# Shaping a minibinder for ACR from Haloferacales

The surface of ACR covered by this binder spans a short helix, neighboring loops rich in methionine and phenylalanine, and a stretch of beta strands. The binder has 63 residues and meets this Haloferacales protein mainly through its second and third helices and the loop between them.

Target sequence: MHLEHISRTDGSVKTLATDVEIATTLCARVRGLMFRRDFSIGSALVFRFNRVSYRRIHMLFVYTDLDVLWLKDNTVSECAQLSAWYGIGTANADTVIELPAGVADAVTVGDTVQINIDI

Starting binder: DEEEYERLKRRVVRAARRAVAKARRRGKSPEEIGLIVTMIGRVPDLGIAENEESLDRLVDELV

Folding the sequences together gives this model.
Amino acid sequence: MHLEHISRTDGSVKTLATDVEIATTLCARVRGLMFRRDFSIGSALVFRFNRVSYRRIHMLFVYTDLDVLWLKDNTVSECAQLSAWYGIGTANADTVIELPAGVADAVTVGDTVQINIDI
Amino acid sequence: DEEEYERLKRRVVRAARRAVAKARRRGKSPEEIGLIVTMIGRVPDLGIAENEESLDRLVDELV
Repeated sequence: MHLEHISRTDGSVKTLATDVEIATTLCARVRGLMFRRDFSIGSALVFRFNRVSYRRIHMLFVYTDLDVLWLKDNTVSECAQLSAWYGIGTANADTVIELPAGVADAVTVGDTVQINIDI
Repeated sequence: DEEEYERLKRRVVRAARRAVAKARRRGKSPEEIGLIVTMIGRVPDLGIAENEESLDRLVDELV
């Protein structure tokens, strides 16, 4: 399972993460990356929801800066880098993806980001 | 949508009250109780449409 970025402008493909964790339970979603010390390059945390809604992400008890992607049907609706402890971002999404800061530098609104199953 | 959000907030407040009561019975510190309430507060921030049953499960896992 890996996370791919497909550029809208030239179709180039880049792997954003190879260690993808999907938060499926309510407990996993509310906990997120709080108190986590082992979130490094190659890791992604993915929140899936059953509908598009405003998804407010704030960084309380998150120890490192993150790149955050809000998606609608695998299309990036918003992206932001959020500061450890103090960062806040909100956008409409059915999926939110958290990555180590810097990993999504090339990602822009309108690009495709999707999870692919490894062989 | 505003009405749905307000209903969600009321359900979350009830769940937080149950969690505080349970945490006090379990002898949790004020700091631990504060963390539990903070995590339950993430439900409306994330815009999750949850019912009483799923919130009860969340309380059981957090406390």

All structures and changes in binding here come from computation, not experiment. Each candidate mutates the best binder so far, called the reference, and replaces it only if predicted to bind better.

## 1. Gly34 to Ala and Ser54 to Ala

Gly34, in helix 2, has no lasting target contact, while Ser54, in helix 3, grazes ACR's Leu26. The pair is predicted to be helpful and is carried forward. Neither alanine adds a contact. Alanine favors helices, so one or both may steady the binder's fold.

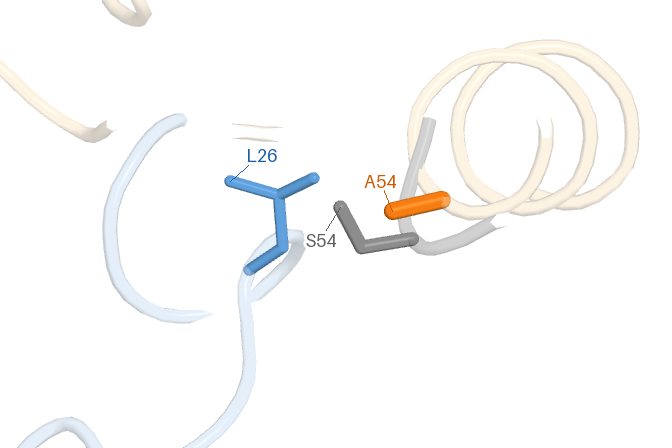
Ser54 to Ala beside ACR's Leu26, with the old side chain gray, the new one orange and the target blue. The close-ups each come from a single predicted structure, whose polar contacts are dashed; only those that persist from model to model count as bonds in the text.

## 2. Leu35 to Phe and Val43 to Thr

In helix 2, Leu35 rests against ACR's Phe35 and Phe61, and Val43 brushes ACR's Leu26 and Val30. Predicted affinity is much lower, and no reliable binding arrangement emerges. Extra bulk at binder position 35 or polarity at 43 could be responsible.

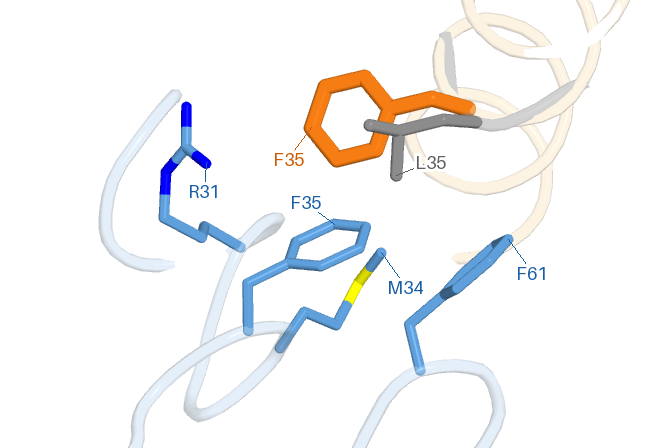
Binder Leu35 to Phe near ACR's Met34, Phe35 and Phe61.

## 3. Met39 to Leu and Arg42 to Gln

On the same helix, Met39 lies against ACR's Val30, Arg31 and Met34, and Arg42 also meets that valine. This candidate underperforms badly in silico. It cannot be placed with confidence, and the two mutations' effects cannot be separated here.

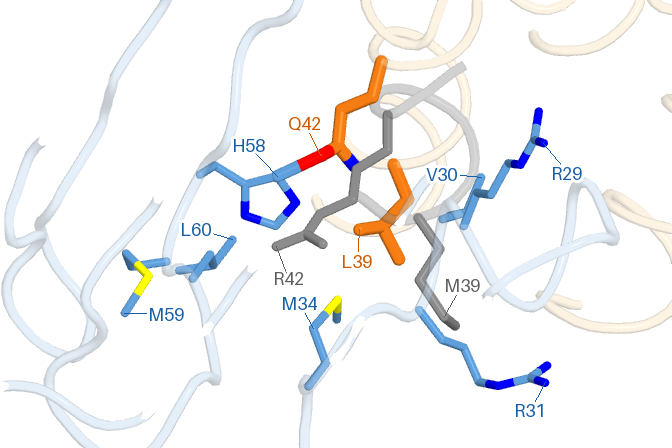
Met39 to Leu and Arg42 to Gln near ACR's Val30, Arg31, Met34 and His58.

## 4. Leu35 to Ala

This mutation trims the leucine facing ACR's Phe35 and Phe61. The candidate is predicted to bind far better and becomes the reference. Alanine still touches both rings, and the binder's Thr38 now reaches ACR's Met34. The smaller side chain probably lets helix 2 settle more snugly.

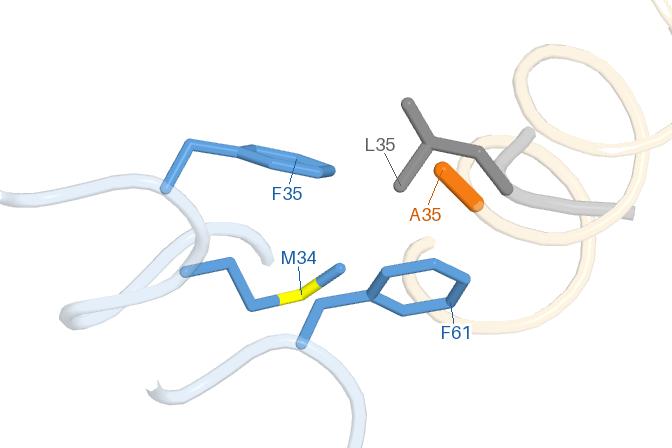
Binder Leu35 to Ala near ACR's Met34, Phe35 and Phe61.

## 5. Met39 to Gln

The methionine spanning ACR's Val30, Arg31 and Met34 becomes a polar residue of similar length. The mutation is predicted to be very damaging. No dependable arrangement is found, but an amide plausibly suits this largely greasy patch poorly.

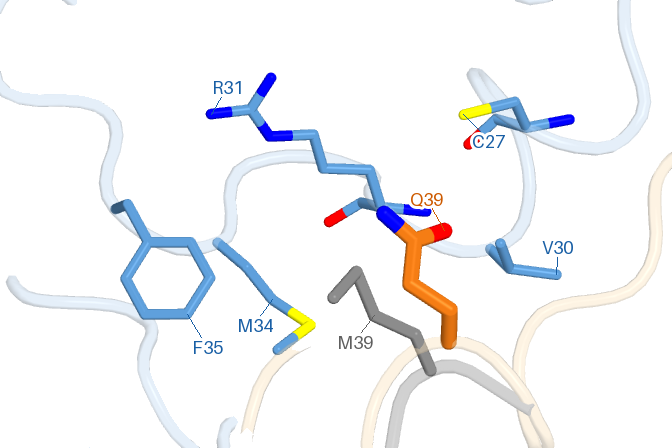
Met39 to Gln, overlaid on the reference pose, near ACR's Val30, Arg31 and Met34.

## 6. Arg42 to Gln

In the current reference, Arg42 leans on ACR's Val30 and hydrogen-bonds to its backbone. Predicted affinity is lower with glutamine. It keeps the packing but loses the hydrogen bond, perhaps because it is shorter.

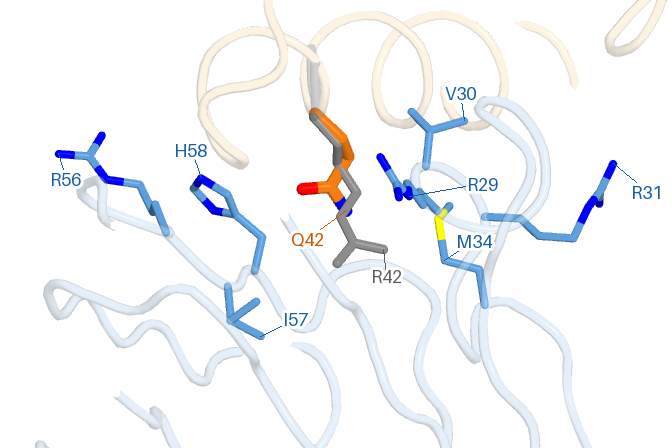
Arg42 to Gln near ACR's Val30, Arg31 and His58.

## 7. Arg42 to Lys

The same arginine, bonded to the backbone of ACR's Val30, now becomes lysine. This is predicted to be tolerated, with no clear gain, so arginine stays. Lysine preserves the bond and packing and also touches ACR's His58, suggesting that a long, positive side chain fits here.

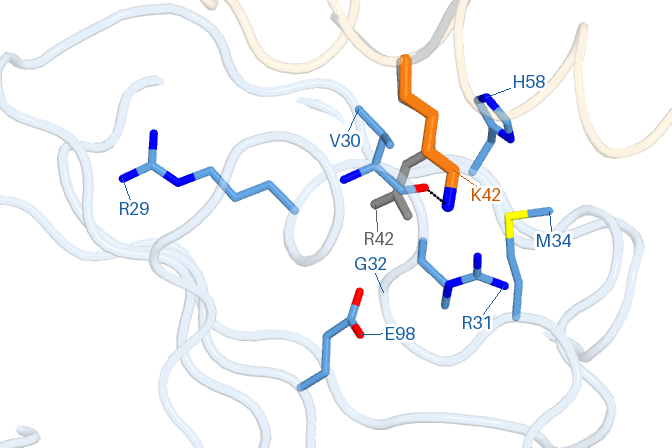
Arg42 to Lys near ACR's Val30 and His58.

## 8. Glu31 to Asp

Glu31, early in helix 2, only skims ACR's Phe61. Shortening it is predicted to be harmless, and the reference stands. Aspartate keeps both the charge and the glancing contact, which may explain why little changes.

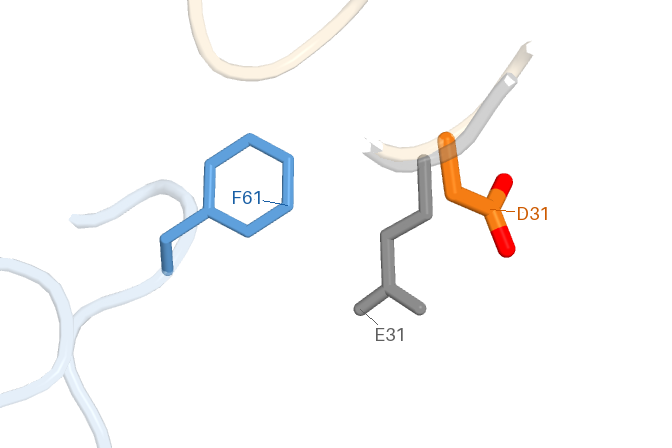
Glu31 to Asp beside ACR's Phe61.

## 9. Leu58 to Tyr and Leu62 to Gln

In helix 3, Leu58 covers ACR's Leu26, Cys27 and Val30, while Leu62 just reaches that cysteine. Together the mutations are predicted to be very harmful, leaving the binder's placement uncertain. Tyrosine might crowd the target helix, or glutamine might disrupt nonpolar packing.

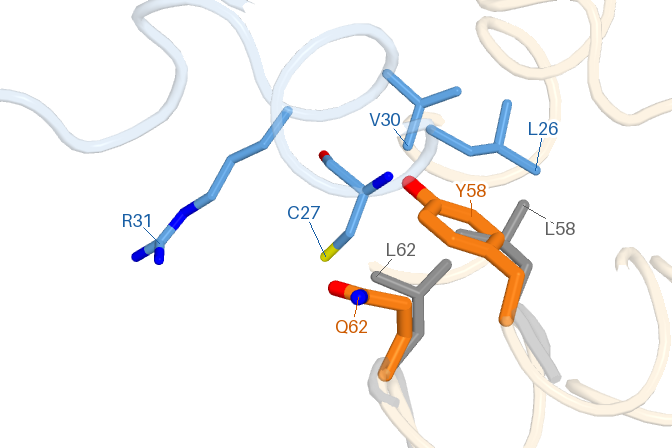
Leu58 to Tyr and Leu62 to Gln, overlaid on the reference pose, near ACR's Leu26, Cys27, Val30 and Arg31.

## 10. Leu62 to Gln

Here Leu62, with its faint contact to ACR's Cys27, changes alone. The candidate is predicted to bind much worse. Glutamine gains a hydrogen bond to ACR's Arg31, but the binder's Glu61 loses its hold on Cys27. Leucine may help position helix 3 despite hardly touching the target.

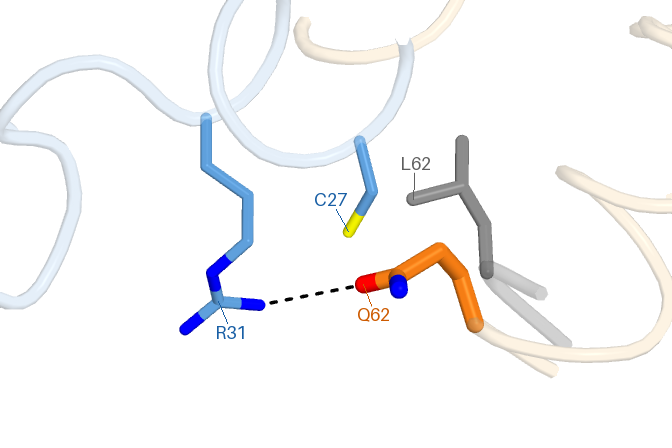
Leu62 to Gln beside ACR's Cys27 and Arg31.

## 11. Leu58 to Asp

A short acidic residue replaces the leucine over ACR's Leu26, Cys27 and Val30. Predicted affinity is far lower. Aspartate retains only Leu26, and the binder's Glu61 again parts from Cys27. Lost hydrophobic coverage and a charge against nonpolar surface are the likely costs.

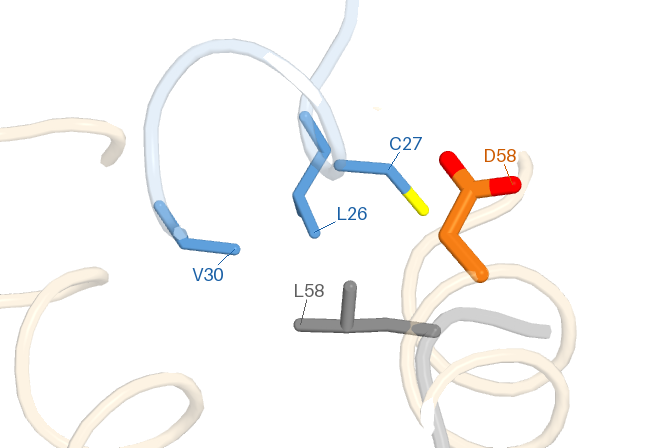
Leu58 to Asp facing ACR's Leu26, Cys27 and Val30.

## 12. Ile48 to Trp

Ile48 sits in the loop after helix 2, against ACR's Leu26 and Arg29. Tryptophan underperforms in silico. It finds no stable contact, the binder shifts, and its Leu46 lets go of ACR's Arg29, Phe49 and Arg55. The rigid double ring seems too large for this spot.

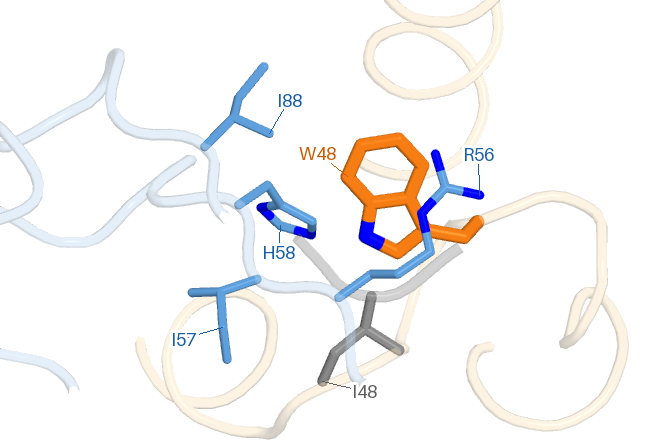
Ile48 to Trp, with the reference binder overlaid on the new pose, near ACR's Arg56, Ile57, His58 and Ile88.

## 13. Val43 to Ala and Glu50 to Gln

Val43 lightly touches ACR's Leu26 and Val30, and Glu50, in the binder's loop, rests on that leucine. The pair is predicted to be severely damaging, with no trustworthy model of the complex. Shrinking the valine might leave a cavity, but removing the charge could also matter.

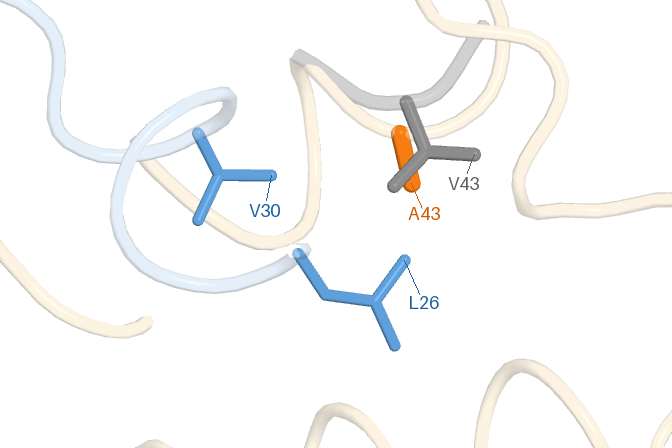
Val43 to Ala beside ACR's Leu26 and Val30.

## 14. Leu46 to Glu

At the end of helix 2, Leu46 nestles against ACR's Arg29 and Phe49, while its backbone hydrogen-bonds to ACR's Arg55. The glutamate candidate is predicted to bind far worse.

It forms salt bridges with ACR's Arg51 and Arg55, but the binder moves. Its Lys9 and Val12 gain contacts around ACR's Leu60, while its Ala35 leaves ACR's Phe35 and Phe61 and its Thr38 leaves ACR's Met34. Charge pairing apparently cannot replace the original hydrophobic fit.

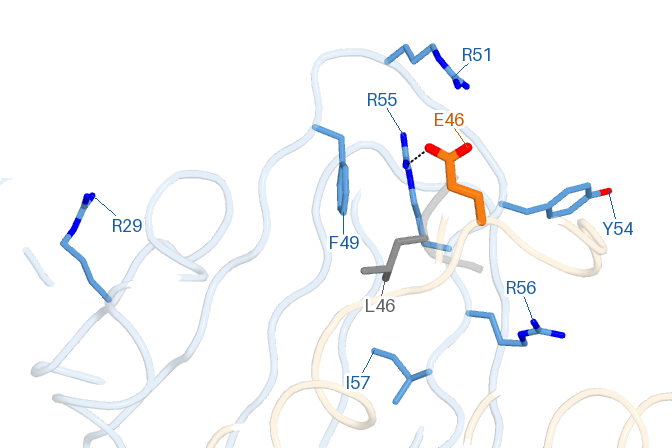
Leu46 to Glu near ACR's Arg29, Phe49, Arg51 and Arg55.

## 15. Leu46 to Asp

A shorter acid now replaces the leucine lying on ACR's Arg29 and Phe49. This is predicted to be highly harmful, and no convincing arrangement appears. Despite the surrounding arginines, the site seems to need a nonpolar side chain.

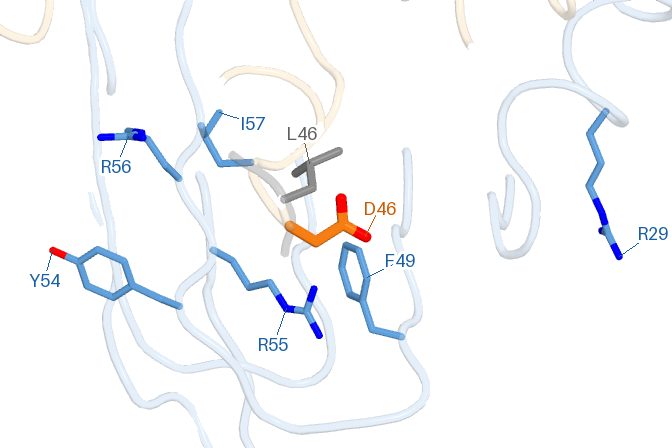
Leu46 to Asp near ACR's Arg29, Phe49 and Arg55.

## 16. Val43 to Ile and Leu46 to Phe

Both mutations add nonpolar bulk, where Val43 grazes ACR's Leu26 and Val30 and Leu46 meets ACR's Arg29, Phe49 and Arg55. The candidate underperforms by a wide margin in silico.

Phenylalanine keeps leucine's contacts, but the binder's Asp45 and Gly47 lose their backbone hydrogen bonds to ACR's Arg56 and Arg55, respectively. Its Thr38 also loses ACR's Phe61. Either larger residue may nudge the backbone away from the target strand.

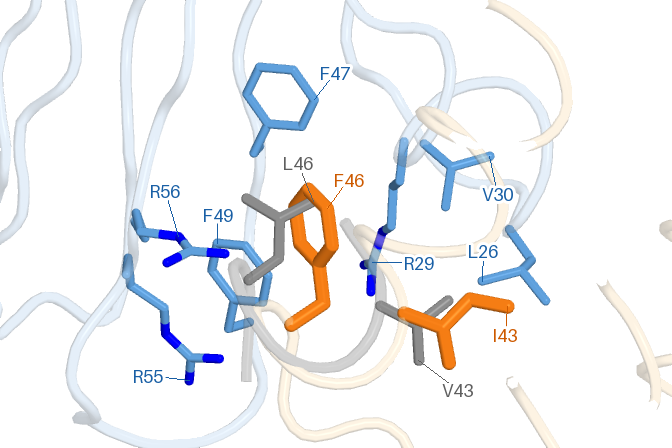
Val43 to Ile and Leu46 to Phe near ACR's Arg29, Val30, Phe49 and Arg55.

## 17. Ile48 to Met

The loop isoleucine against ACR's Leu26 and Arg29 becomes an unbranched methionine. The mutation is predicted to be advantageous and joins the reference. Methionine holds both contacts and adds ACR's Phe49, probably because it can flex into space that suits neither isoleucine nor tryptophan.

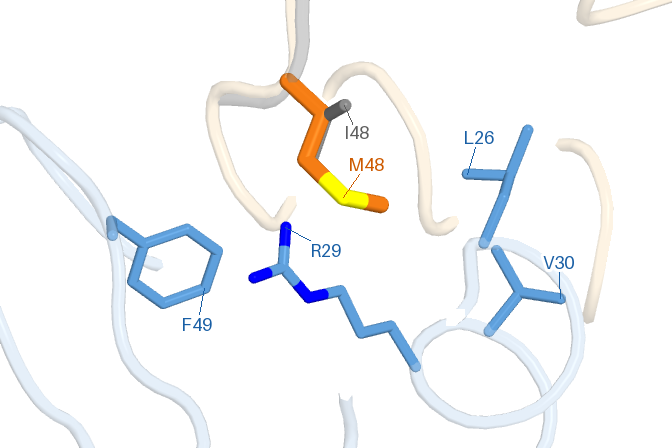
Ile48 to Met near ACR's Leu26, Arg29 and Phe49.

## 18. Arg42 to Gln

In the new reference, Arg42 hydrogen-bonds to ACR's backbone at Val30, Arg31 and His58, and presses against Val30, Met34 and His58. Predicted affinity is again lower with glutamine, so arginine stays.

Glutamine keeps only the Val30 bond and packing. The binder's Met48 gains ACR's Asn50, but its Asp45 loses the bond to ACR's Arg56, and its Leu46 loses ACR's Phe49 and Arg55. Arginine's reach may help seat the whole end of helix 2.

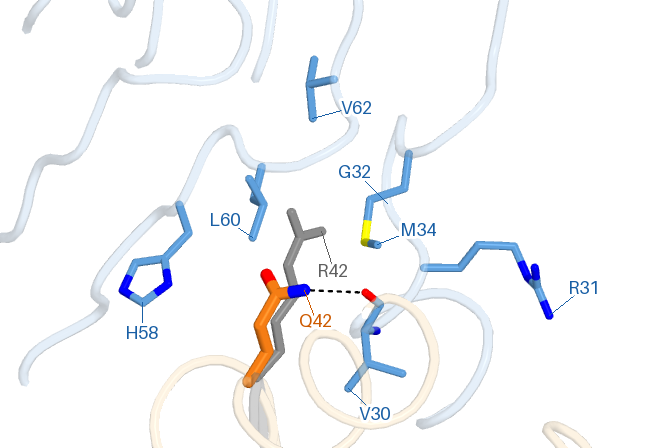
Arg42 to Gln near ACR's Val30, Arg31, Met34 and His58.

## The resulting design

The best design is candidate 17, which carries Gly34 to Ala, Leu35 to Ala, Ile48 to Met and Ser54 to Ala. It is predicted to bind far better than the starting binder, with a confidently modelled interface.

Final binder: DEEEYERLKRRVVRAARRAVAKARRRGKSPEEIAAIVTMIGRVPDLGMAENEEALDRLVDELV

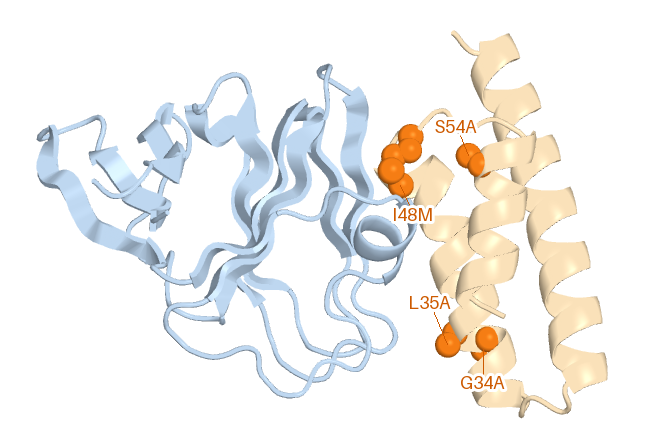
The final complex, with ACR pale blue, the binder pale orange and the mutated side chains as orange spheres.

## What ACR wants from a binder

Along binder helix 2, the predictions favor a small residue at 35 against the target's Phe35 and Phe61, with the binder's Thr38 packing alongside. They prefer methionine at 39 and a long, positive hydrogen-bond donor at 42, either arginine or lysine.

Further along, they favor leucine at 46, flanked by backbone hydrogen bonds to the target strand, and a flexible methionine at 48. In helix 3, leucine is preferred at both 58 and 62. Alanines at 34 and 54 are favored as a pair, possibly because they support the fold.

The predictions argue against acids at 46 or 58, glutamine at 39, 42 or 62, and tryptophan at 48. Val43 deserves caution, although its replacements all come with a second mutation. On this surface, a new salt bridge or hydrogen bond does not appear to repay the loss of well-fitted hydrophobic packing.